Designing an antibody against a Streptomyces peptidoglycan binding-like domain

This site poses a problem of mixed chemistry: aromatic and aliphatic side chains lie among several acids and an arginine. How do you cover the oily parts without stranding the charges beside them?

Our target is a peptidoglycan binding-like domain-containing protein from Streptomyces: MNPCDDYSAVATTAGTAWLPVCSGTDTSCELRRGHRSPGVLALQVSLNQCYGQGILEDGDFGPVTERALKRAQAAAGTTVDGVYGPYTRDAMLHAGTWGDERLRYDGPGGK

We start from this antibody Fv: VH: QVQLVQSGAEVKKPGASVKVSCKASGYNFTRSFIHWVRQAPGQGLEWMGYIFPGPGTTKYNEKFKGKATMTSDTSASTAYMELSSLRSDDTAVYYCARKTFSVNGLDYWGQGTTVTVSS VL: DIVMTQSPSTLSASVGDRVTITCKASQSIDDRLAWYQQKPGKAPKLLISDASTLQSGVPSRFSGSGSGTEFTLTISSLQPDDFATYFCQQLDTAPRTFGQGTKLEIK

Numbering is sequential along each chain. Every structure and every effect on binding here is computed, and none is measured. We compare each mutant with the baseline, the best design up to that point.

Mutant 1. We begin with light-chain R32Y in CDR-L1, where the arginine forms a salt bridge with target D60 but sits near the positive target R36. The edit is predicted to make the antibody far less sticky, so we drop it. The tyrosine cannot be placed reliably. Losing the bridge probably costs more than relieving the repulsion saves.

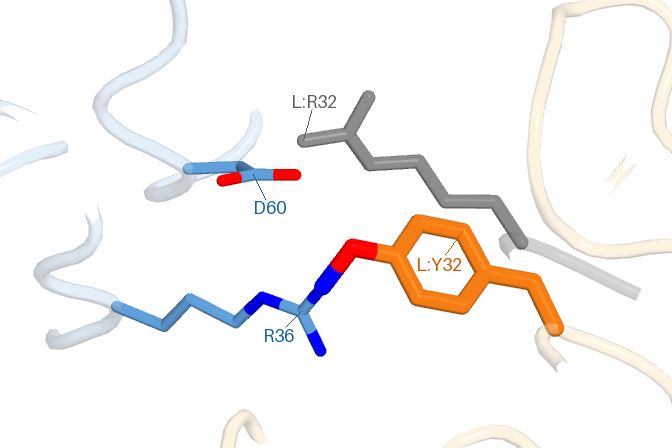
Light-chain R32Y, with the old side chain gray, the new one orange, and target R36 and D60 blue. In every panel, a dashed line is a polar contact in that particular model; the discussion ignores those that don't recur across predictions.

Mutant 2. Light-chain R32I replaces that same partner of target D60 with a branched hydrocarbon. Of the two designs, the baseline is by far the better predicted binder, and it stays. No trustworthy pose emerges, but two different uncharged replacements now suggest that the charge matters.

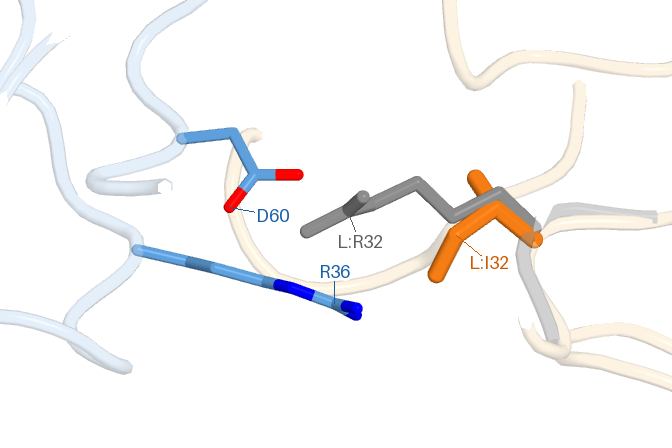
Light-chain R32I, laid onto the baseline's pose, with target R36 and D60.

Mutant 3. Heavy-chain Y50K, in CDR-H2, changes a tyrosine that hydrogen-bonds to the backbone of target E57. Predicted affinity is lower, so we keep tyrosine. Lysine still makes that bond, which suggests that the ring's shape or rigidity also counts.

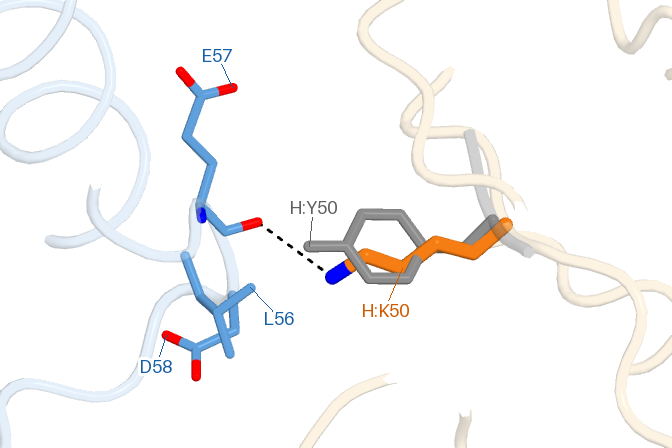
Heavy-chain Y50K with target L56, E57 and D58.

Mutant 4. Now take heavy-chain R31V in CDR-H1. The arginine lies against target D6 and Y7, forming a salt bridge with the first and a hydrogen bond with the second. We read the prediction as a much worse binder and discard it. Its pose is uncertain, but a valine side chain can supply neither polar interaction.

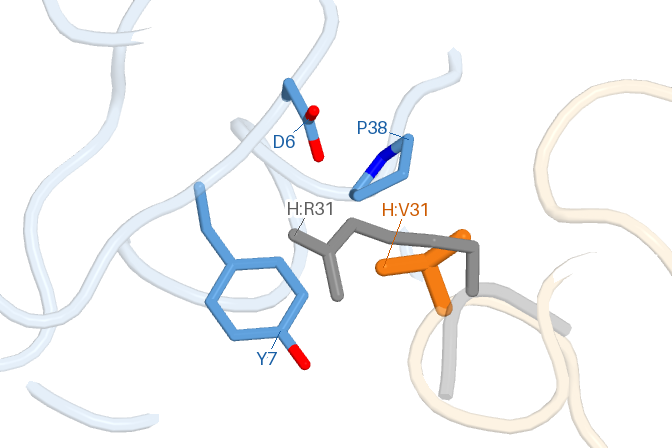
Heavy-chain R31V, laid onto the baseline's pose, with target D6, Y7 and P38.

Mutant 5. In the same loop, heavy-chain F33M replaces a ring resting on target L41 and D58. This is expected to lower affinity, so the ring stays. The new contacts are unclear, though flexible methionine may fill the space less well.

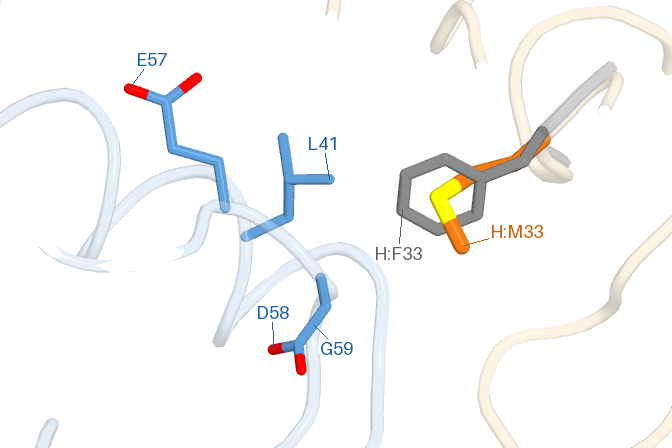
Heavy-chain F33M with target L41, E57, D58 and G59.

Mutant 6. Heavy-chain F33N puts a small amide where that ring meets target L41 and D58. It is a large predicted loss for binding, and we leave it behind. Without a dependable pose, we can only infer that surrendering both bulk and hydrophobicity hurts.

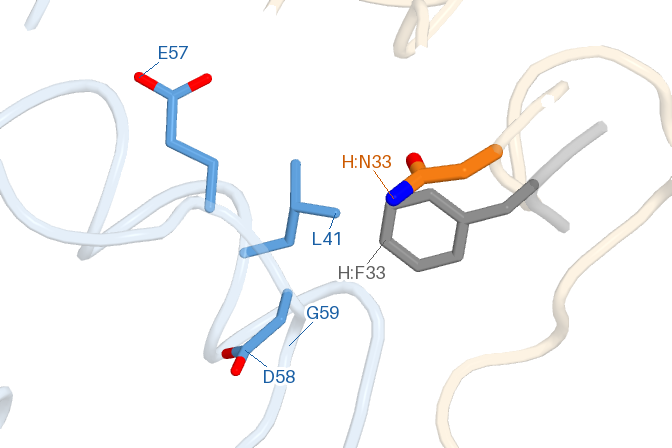
Heavy-chain F33N with target L41, E57, D58 and G59.

Mutant 7. Heavy-chain S102G, in CDR-H3, removes a side chain that just grazes target R36. The modelled antibody becomes less sticky, so serine stays. The complex is too uncertain for contacts to explain this; perhaps glycine loosens the loop.

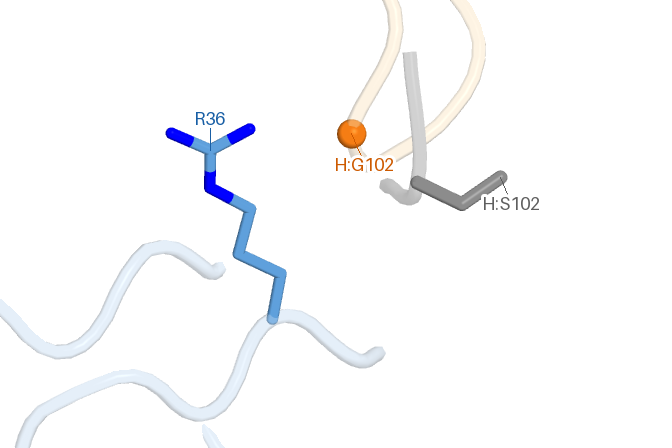
Heavy-chain S102G with target R36.

Mutant 8. Heavy-chain F33E swaps the ring against target L41 and D58 for an acid. Between mutant and baseline, the prediction strongly prefers the baseline, which we retain. We cannot place the glutamate, but it would plausibly suit neither a leucine nor another acid.

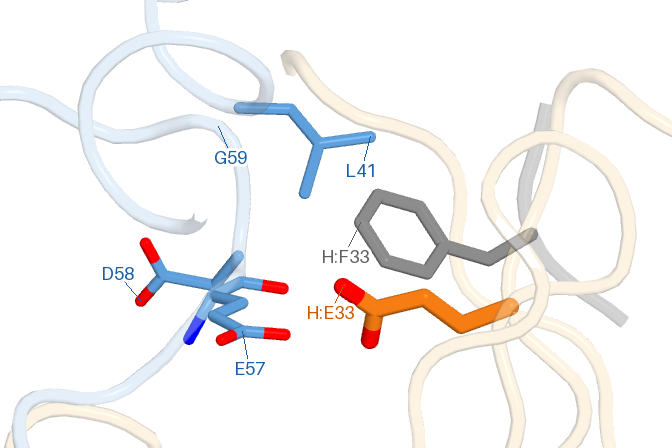
Heavy-chain F33E with target L41, E57, D58 and G59.

Mutant 9. Heavy-chain T30Q alters a CDR-H1 residue whose backbone hydrogen-bonds to target Y7. Computed affinity is similar, and the baseline stands. Glutamine only brushes that tyrosine, and heavy-chain P55 loses contact with target W18, so neither original contact seems decisive.

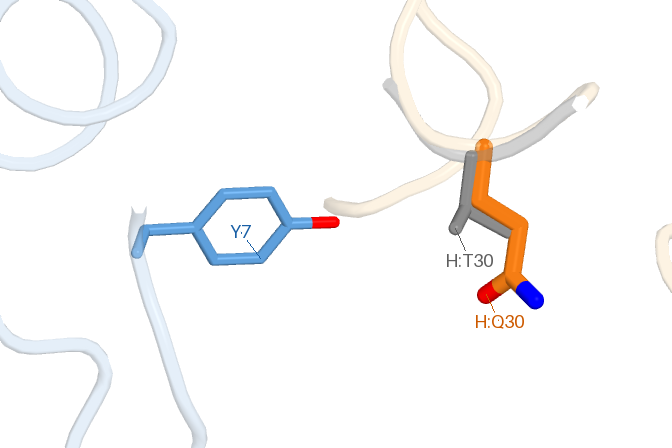
Heavy-chain T30Q with target Y7.

Mutant 10. Heavy-chain F33H offers a different ring in place of the one touching target L41 and D58. The prediction marks it as a much worse binder, so we keep phenylalanine. No clear pose results, and histidine is probably too small and polar.

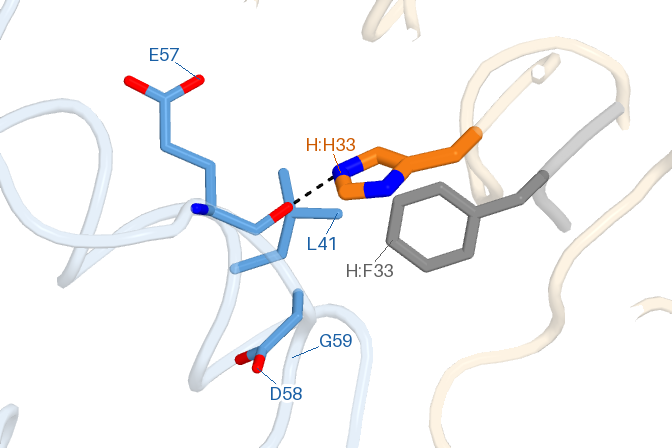
Heavy-chain F33H with target L41, E57, D58 and G59.

Mutant 11. Heavy-chain P55F, in CDR-H2, replaces a proline lying against target Y7 and W18. This is expected to raise affinity greatly, and it becomes our baseline. Phenylalanine keeps both contacts and reaches target L41 and A42, while light-chain D31 gains a salt bridge with target R36. Fuller coverage of the hydrophobic patch is the likely reason.

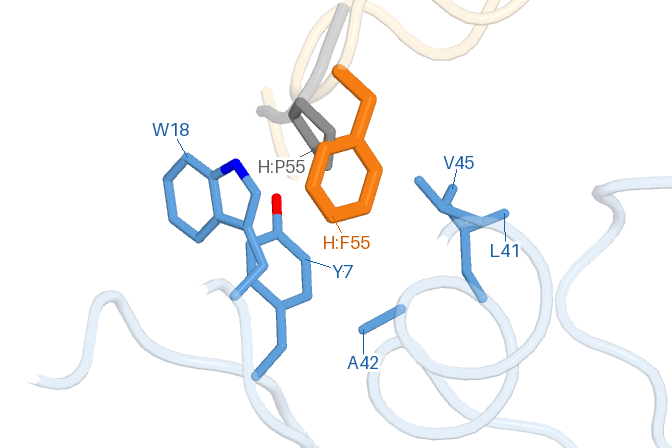
Heavy-chain P55F with target Y7, W18, L41, A42 and V45.

Mutant 12. Heavy-chain K59L changes a CDR-H2 lysine that leans on target L56. It is a predicted loss for binding, so lysine stays. Leucine preserves the contact, but heavy-chain Y50 loses its packing against target L56, and light-chain D31 its bridge to target R36. The cost may therefore be indirect.

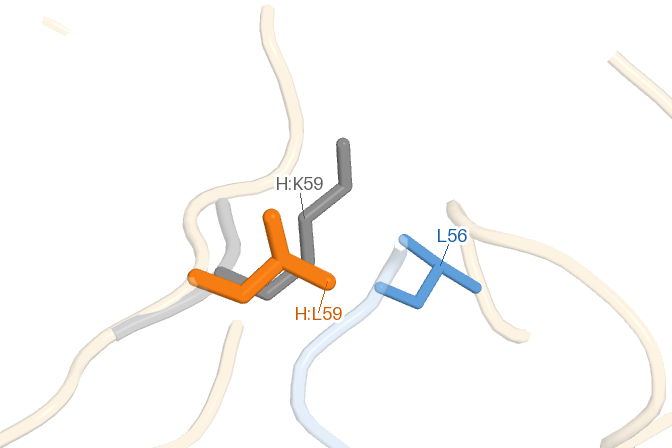
Heavy-chain K59L with target L56.

Mutant 13. Light-chain D31W, in CDR-L1, replaces the acid now paired with target R36. The antibody is predicted to be less sticky, and we keep aspartate. Tryptophan finds no lasting contact, so we seem to have traded a salt bridge for unhelpful bulk.

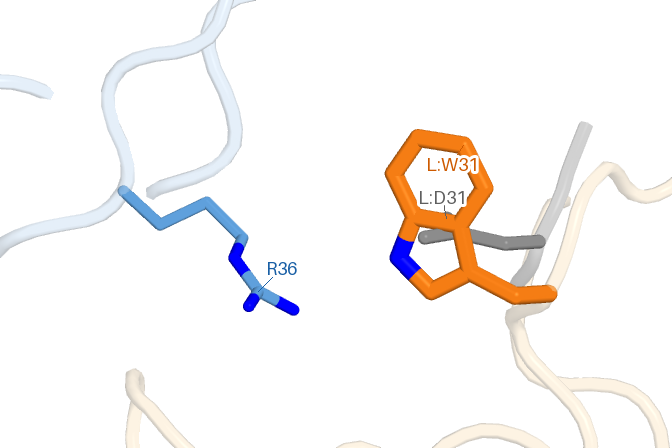
Light-chain D31W with target R36.

Mutant 14. Heavy-chain S102G returns on the current baseline, where serine still skims target R36. Of the pair, the baseline is the better predicted binder and remains. Glycine also skims that arginine, but heavy-chain Y50 no longer rests on target L56. Added loop flexibility could account for both glycine results.

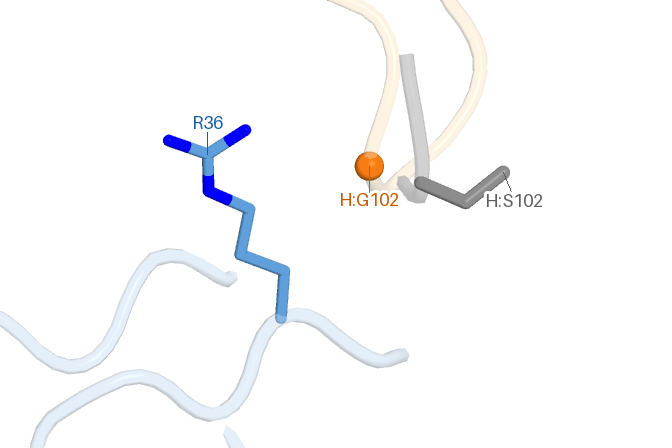
Heavy-chain S102G with target R36.

Mutant 15. Heavy-chain F33K puts a positive charge where the ring contacts target L41 and D58. Predicted affinity is far lower, and we set the edit aside. Despite the nearby acid, no convincing pose appears. Like the other substitutions here, this suggests a need for a large nonpolar face.

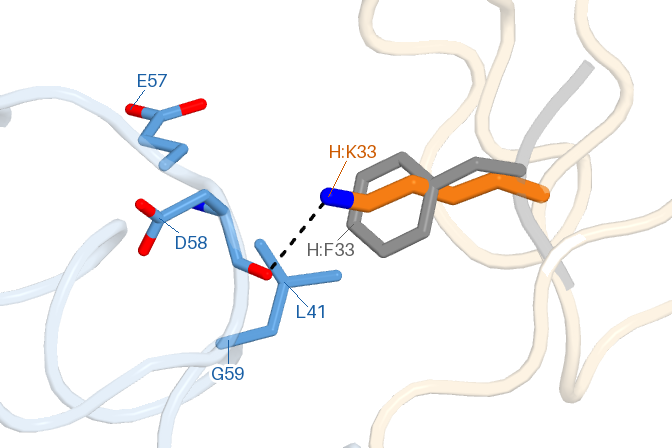
Heavy-chain F33K with target L41, E57, D58 and G59.

Mutant 16. Heavy-chain F52Y adds a hydroxyl to a CDR-H2 ring nestled against target Y7 and L41. The prediction points to a better binder, and we carry the edit forward. Tyrosine retains both contacts and hydrogen-bonds to target Y7, which probably explains the gain.

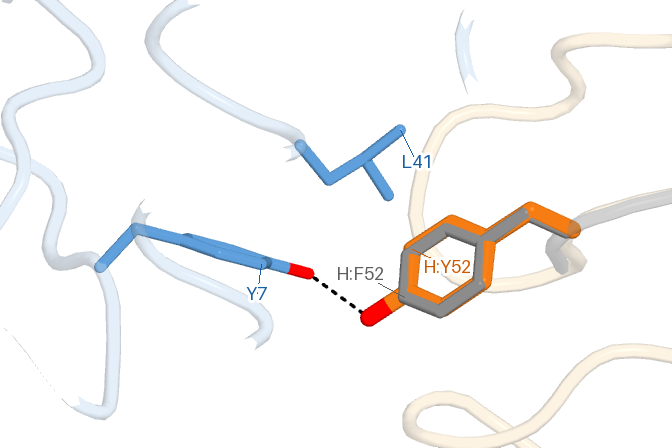
Heavy-chain F52Y with target Y7 and L41.

Mutant 17. Heavy-chain T57R replaces a CDR-H2 threonine that hydrogen-bonds to target E57. This is expected to raise affinity, and it joins the baseline. Arginine lies along target V45 and E57, forms a salt bridge with that acid, and hydrogen-bonds to target Q49. Its reach and charge apparently outweigh a lost hydrogen bond between heavy-chain R31 and target Y7.

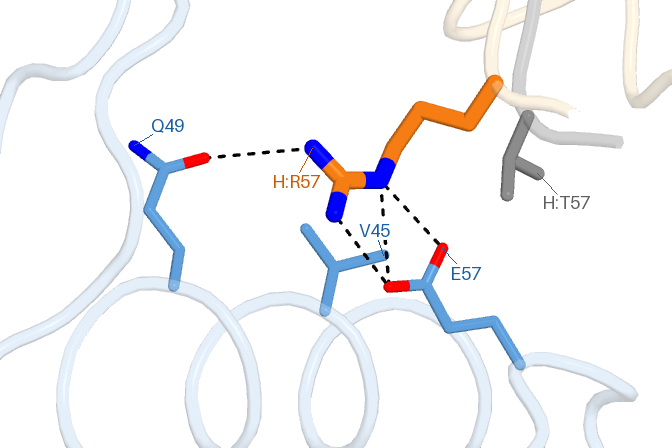
Heavy-chain T57R with target V45, Q49 and E57.

Mutant 18. Light-chain D92Y, in CDR-L3, changes an acid in faint contact with target L56 and D58. It is predicted to be neutral for binding, so we do not adopt it. Tyrosine makes no consistent contact. Heavy-chain R31 regains its hydrogen bond to target Y7 while light-chain D31 loses its bridge to target R36, and these changes may cancel.

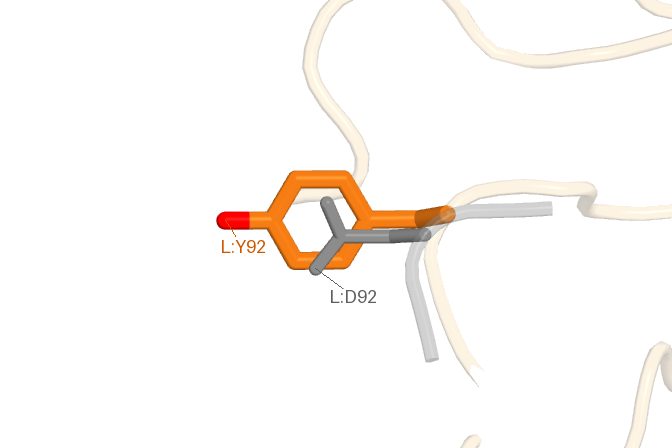
Light-chain D92Y, with no target residue close enough to draw.

Our best design, then, carries heavy-chain F52Y+P55F+T57R. It has a confidently modelled interface and is predicted to bind far better than the starting antibody.

Here is its sequence: VH: QVQLVQSGAEVKKPGASVKVSCKASGYNFTRSFIHWVRQAPGQGLEWMGYIYPGFGRTKYNEKFKGKATMTSDTSASTAYMELSSLRSDDTAVYYCARKTFSVNGLDYWGQGTTVTVSS VL: DIVMTQSPSTLSASVGDRVTITCKASQSIDDRLAWYQQKPGKAPKLLISDASTLQSGVPSRFSGSGSGTEFTLTISSLQPDDFATYFCQQLDTAPRTFGQGTKLEIK

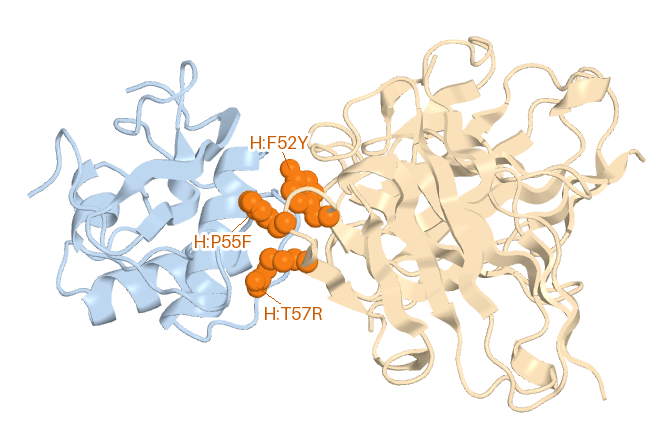
The whole final complex, with the target pale blue, the antibody pale orange, and the changed side chains as orange spheres.

So what does this target want? The predictions favor an aromatic cluster around target L41, built from heavy-chain F33, Y52, F55 and F101, although the last is untested by any edit. Heavy-chain position 55 benefits from a ring large enough to span target Y7, W18, L41 and V45, and position 52 from one that also hydrogen-bonds. Beside them, heavy-chain Y50 and K59 cover target L56.

Around that core, the predictions favor complementary charges: heavy-chain R31 for target D6, heavy-chain R57 for target E57, light-chain R32 for target D60, and light-chain D31 for target R36. Light-chain D50 and R96, both untested, pair with target R36 and D58 respectively.

Above all, the predictions advise against polar or charged residues at heavy-chain position 33, and against removing the arginines at heavy-chain 31 and light-chain 32. They also disfavor lysine at heavy-chain 50, leucine at heavy-chain 59, glycine at heavy-chain 102 and tryptophan at light-chain 31. The favored design covers the oily patch with rings and meets the surrounding charges with their opposites.